The starting design is a nanobody that sits against a helix and an adjoining loop of SecB, a protein-export chaperone from Eubacteriales.

Target: MESAFQYKKPYLQKVDYLINKEFDPKGKSSVEIQVNMSVELNKDSELSEATVALHVEIGEKDERSPYYIAVTEEARFKWDSGLTEEQIDRLLNQNAPTLLLSYIRPLVSQLTASSPYGAYDIPFMNFTERR

Starting binder: QVQLQESGGGLVQAGGSLRLSCAASGRTDSITEVGWFRQAPGTEREFVAAILRVFGPPYYADSVKGRFTISIDKAKNTVYLQMNSLKPEDTAVYYCAALSYDSGGNPSVYWGQGTQVTVSS

Numbering is sequential along each chain, not by an antibody scheme. Every structure and binding outcome here is computed rather than measured.

In CDR2, binder F55 nestles among target F5, Y7, F77, N95, A96 and L99, while binder L52 and V54 lie along the helix and Y59 hydrogen-bonds to target R105. Binder E33, F37, A97 and V109 gather around F124 in the target's loop, and Y101 in CDR3 rests on target Q94.

The predicted effect of L99G with Y101F, judged against the starting design, is a reduction in binding. Binder L99 only grazes target T98, F124 and M125, and glycine keeps just the brush with F124. Without its hydroxyl, the ring at binder 101 adds target M37 and P97 to Q94, and binder T32 gains a hydrogen bond to target T98. These gains do not explain the decline.

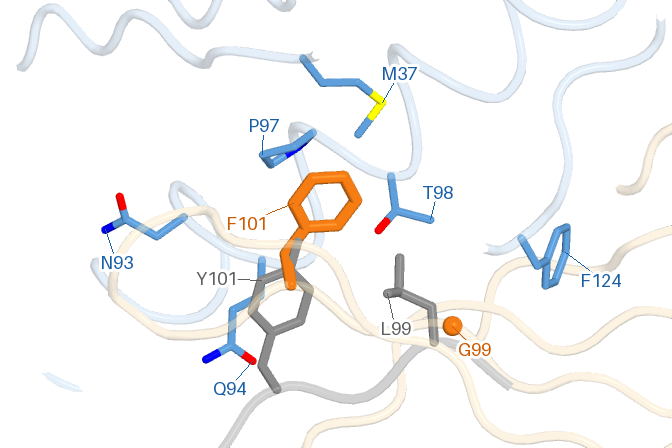
Y101F and L99G near target M37, Q94, P97 and F124, with the old binder laid onto the new pose, old side chains gray, new ones orange and target residues blue. The close-ups each come from a single predicted structure, whose polar contacts are dashed; only those that persist from model to model count as bonds in the text.

The mutant bearing L52H, F55V and Y59H is predicted to engage the target far less tightly than the running best. It cannot be placed reliably. Valine is much smaller than the buried F55 ring, and the histidines replace both a greasy contact with target T98 and L99 and the hydroxyl that reaches R105. Any of these could be responsible.

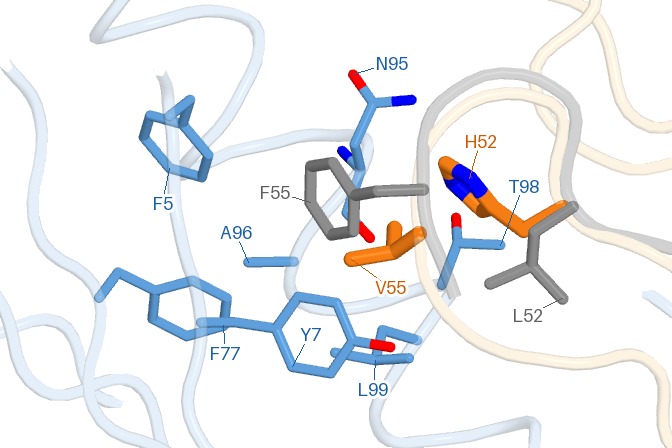
F55V and L52H laid onto the earlier pose, near target F5, Y7, F77 and T98.

Introduced into the binder, F55L and P57L give a severely compromised predicted affinity, with no dependable pose. Leucine at 55 stays hydrophobic but lacks a flat face for the target's aromatic cluster. Binder P57 merely skims target Y7, L99 and Y103, though its rigid backbone may help shape CDR2.

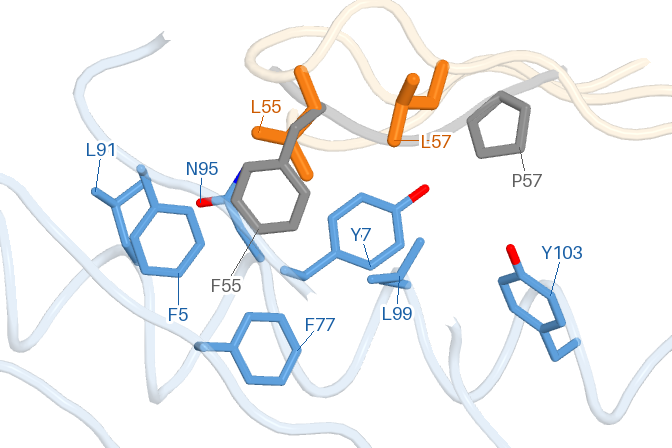
F55L and P57L beside target F5, Y7, F77 and Y103.

The F55P, P57Y mutant's predicted affinity sinks far below the running best, and its placement is uncertain. Proline would leave much of the F55 pocket empty and restrict the backbone, and a tyrosine two residues along apparently cannot compensate.

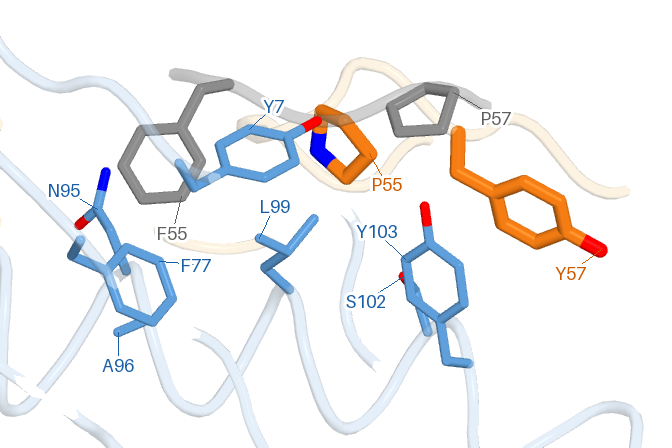
F55P and P57Y beside target Y7, F77, L99 and Y103.

For F55M with Y101A, the prediction is much weaker binding. No convincing complex emerges. The binder gives up two rings at once, one to a flexible methionine in the pocket and the other to an alanine probably too short to cover target Q94.

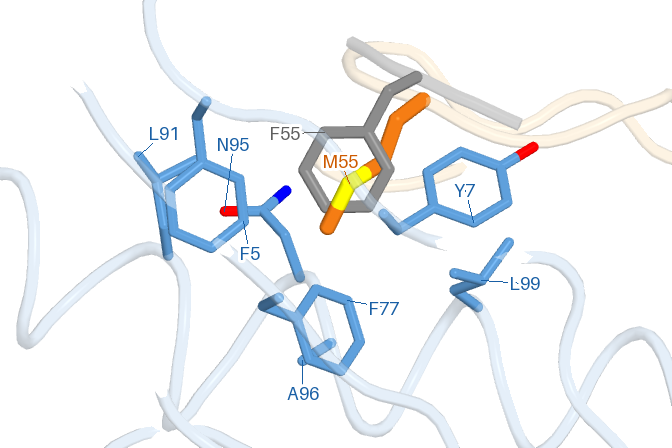
F55M among target F5, Y7, F77 and L99.

Given T32D, F55Y and G56T, the mutant is expected to fall far short of the running best. Its pose is unresolved. Tyrosine keeps the ring but brings a hydroxyl into a largely nonpolar pocket, threonine restricts a flexible glycine next to target Y7 and L99, and aspartate puts charge near target N95 and T98. Their effects cannot be separated.

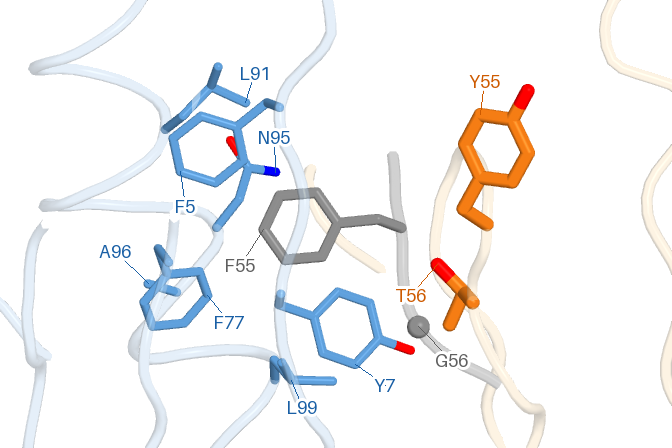
F55Y and G56T laid onto the earlier pose, near target Y7, F77 and L99.

The predicted effect of L99G with S103E is an improvement, and this becomes the running best. Glycine only brushes target F124 and M125, and neither serine nor glutamate at binder 103 makes a lasting contact. Elsewhere, binder T32 settles onto target T98 and Y101 reaches F127. Removing the leucine may let CDR3 sit closer, but L99G also appears in the weaker first mutant, so it cannot simply take the credit.

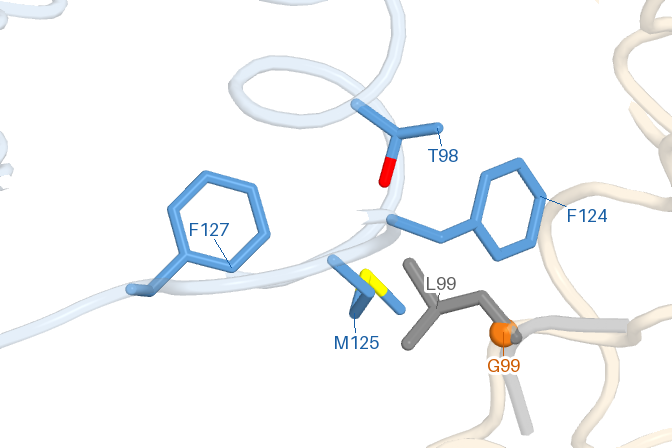
L99G near target T98, F124, M125 and F127.

The binder bearing F55L and G56L is modelled as engaging the target much less tightly than the running best. It finds no trustworthy pose. The ring that fills the pocket is gone, and a bulky neighbor at 56 may crowd target Y7 and L99.

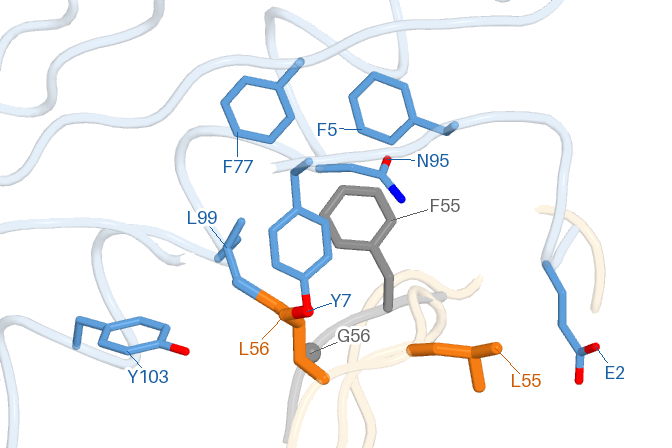
F55L and G56L near target F5, Y7, F77 and L99.

Introduced together, Y101F and V109N give an improved predicted affinity, and both carry forward. Binder V109 leans on target F124 and M125, whereas asparagine hydrogen-bonds to the F124 backbone and touches N126, a sensible use of an amide beside a loop. F101 keeps target Q94 and M125 but loses F127, and binder T32 gains a hydrogen bond to T98. The added polar contacts are a plausible source of the gain.

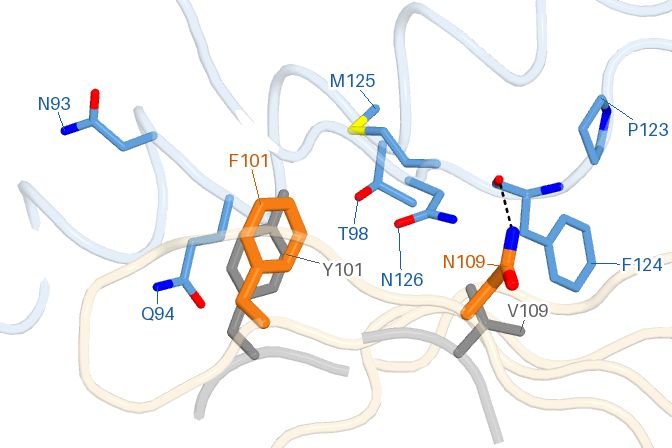
Y101F and V109N near target Q94, F124, M125 and N126.

The E33A, F101Y mutant's predicted affinity drops far below the running best, leaving no credible pose. Binder E33 at this stage lies against target T98 and F124 and forms a salt bridge with R105, and alanine has neither its reach nor its charge. Since earlier designs accommodate Y101, losing the glutamate is the likelier cause.

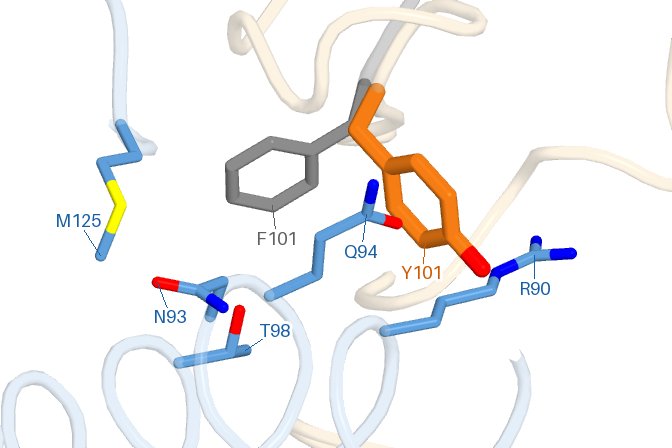
F101Y laid onto the earlier pose, near target Q94, T98 and M125.

For E33N, G99L and F101Y, the prediction is sharply reduced binding, without a well-defined complex. The two CDR3 edits restore starting residues near target F124 and Q94. That casts suspicion on the shorter, uncharged asparagine, which cannot form the salt bridge to target R105, although it is not tested alone.

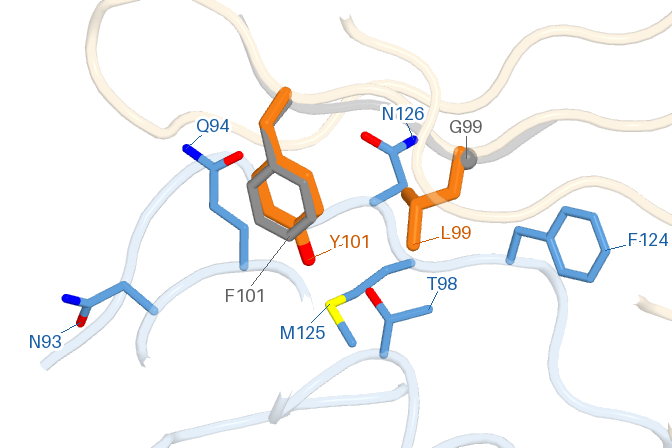
F101Y and G99L laid onto the earlier pose, near target Q94, F124 and M125.

Given S30Q, T32V and P57I, the mutant is expected to surpass the running best, and it takes over. Binder 30 loses a faint contact with target R90. V32 still sits on target T98 without threonine's hydrogen bond, and I57 lightly touches L99 and S102 as well as Y7. Binder E33 leaves T98 and hydrogen-bonds to the target M125 backbone, V54 gains target L91, and F47 lets go of R105 and D121. The benefit may come from this resettling rather than any single side chain.

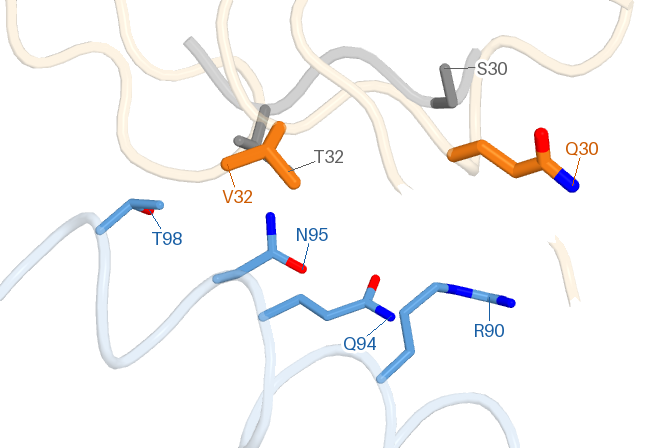
T32V and S30Q near target R90, N95 and T98.

The predicted effect of I31Y with E33Q is a reduction in binding. Tyrosine loses the light touch of binder I31 on target N95. Q33 still lies against target F124 and M125, but its backbone hydrogen bond moves from M125 to F124, and binder A97 loses F124. An amide may hold this loop less well than a carboxylate does.

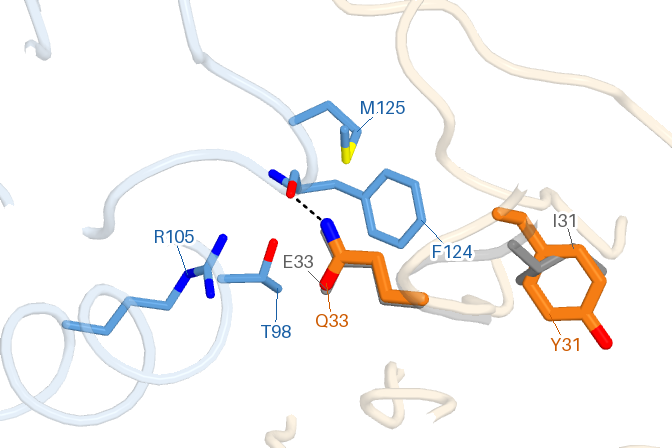
E33Q and I31Y near target R105, F124 and M125.

The binder bearing L52H, G99L and S100Y is predicted to engage the target far less tightly than the running best. H52 adds hydrogen bonds to target T98 and the N95 backbone, and binder L99 presses on F124 and M125, while Y100 loses serine's slight contact with M125. However, binder E33 loses its hydrogen bond to M125, A97 loses F124 and F101 loses M125. The new contacts seem to come at the expense of the existing grip on the loop.

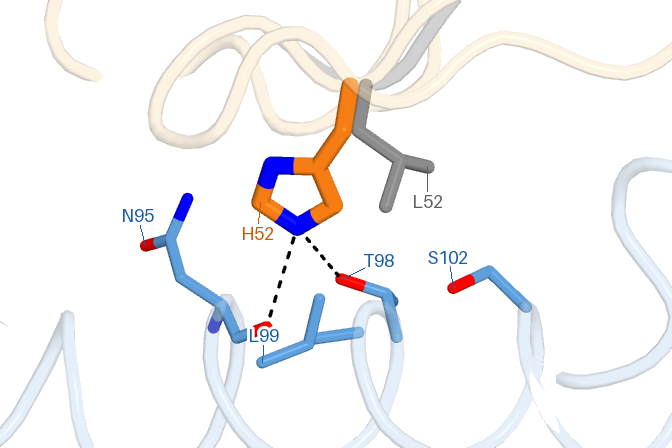
L52H beside target N95, T98 and L99.

Introduced into the binder, I57F and A98P give a badly compromised predicted affinity and no reliable placement. Binder I57 only skims target Y7, L99 and S102, where a ring may not fit. Proline at binder 98, near target F124, removes a backbone hydrogen-bond donor and could distort the base of CDR3.

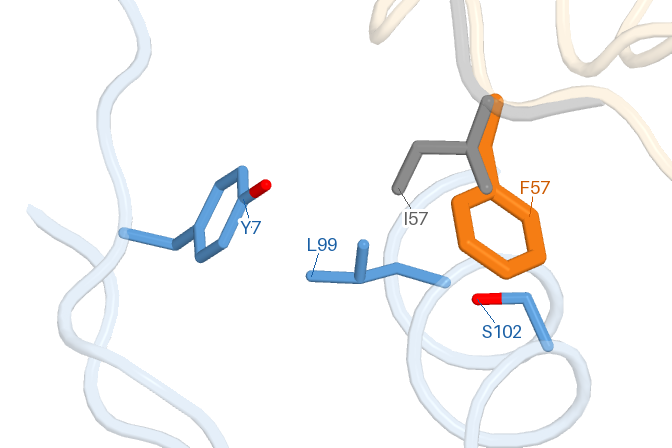
I57F laid onto the earlier pose, near target Y7, L99 and S102.

The R27P, V32A mutant's predicted affinity falls far below the running best. Proline removes a like-charge encounter between binder R27 and target R90, and A32 touches target N95 as well as T98. Yet the pose shifts and binder F101 loses target Q94, perhaps because a stiffer backbone or smaller side chain reshapes CDR1.

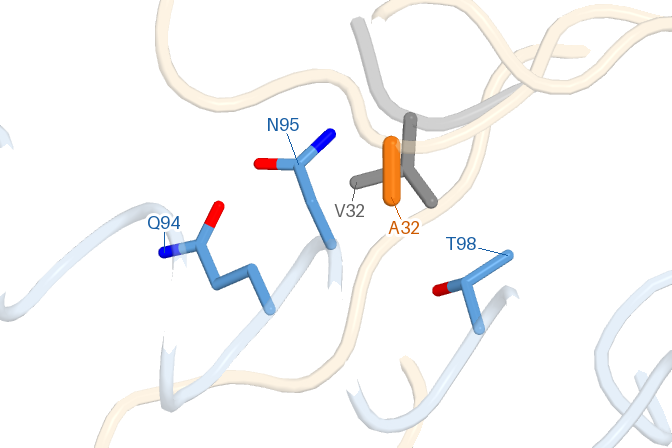
V32A beside target Q94, N95 and T98.

For I57L with G99K, the prediction is greatly weakened binding, with the pose left in doubt. Leucine changes the branching at a light contact with target Y7, L99 and S102. Lysine puts a long, charged side chain beside nonpolar target F124 and M125, which looks the more disruptive change.

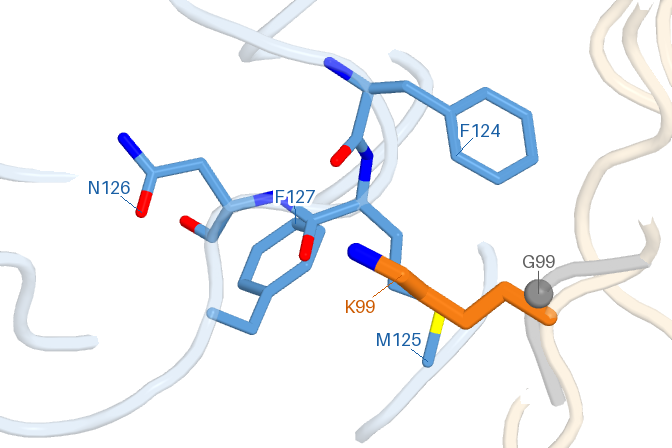
G99K laid onto the earlier pose, near target F124, M125 and F127.

The best design overall carries S30Q, T32V, P57I, L99G, Y101F, S103E and V109N. It is predicted to bind far better than the start, with a confidently modelled interface.

Final binder: QVQLQESGGGLVQAGGSLRLSCAASGRTDQIVEVGWFRQAPGTEREFVAAILRVFGIPYYADSVKGRFTISIDKAKNTVYLQMNSLKPEDTAVYYCAAGSFDEGGNPSNYWGQGTQVTVSS

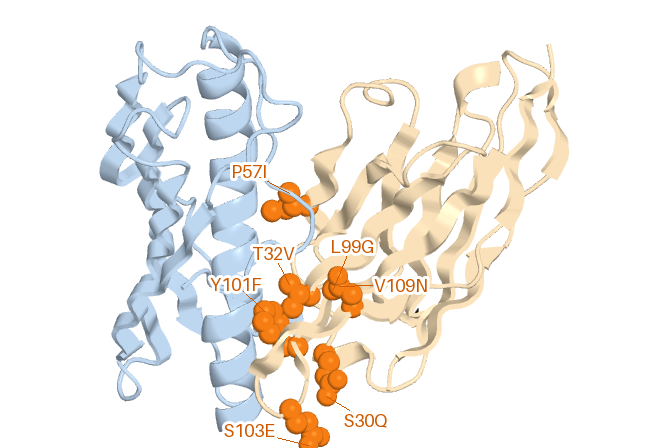
The whole final complex, with the target pale blue, the binder pale orange and side chains that differ from the start as orange spheres.

The predictions favor a binder that holds two patches. At the pocket formed by target F5, Y7, N95 and L99, keep phenylalanine at binder 55: every replacement fares far worse, though always alongside other edits. Flank it with nonpolar L52 and V54, the flexible G56, R53 pairing with target E2, and Y59 hydrogen-bonding to R105.

Around target F124, they favor nonpolar packing from binder F37, F47, A50 and A97, with glutamate at 33 reaching the M125 backbone. Phenylalanine at binder 101 covers target Q94, M125 and F127, and valine at 32 rests on T98. Glycine at binder 99 and asparagine at 109 suit this arrangement, although neither is tested alone.

Mutants that replace binder E33, put bulk or charge back at 99, or introduce prolines into the loops are predicted to bind less well. Extra contacts alone are no guide, since they can accompany a poorer hold on the target's loop.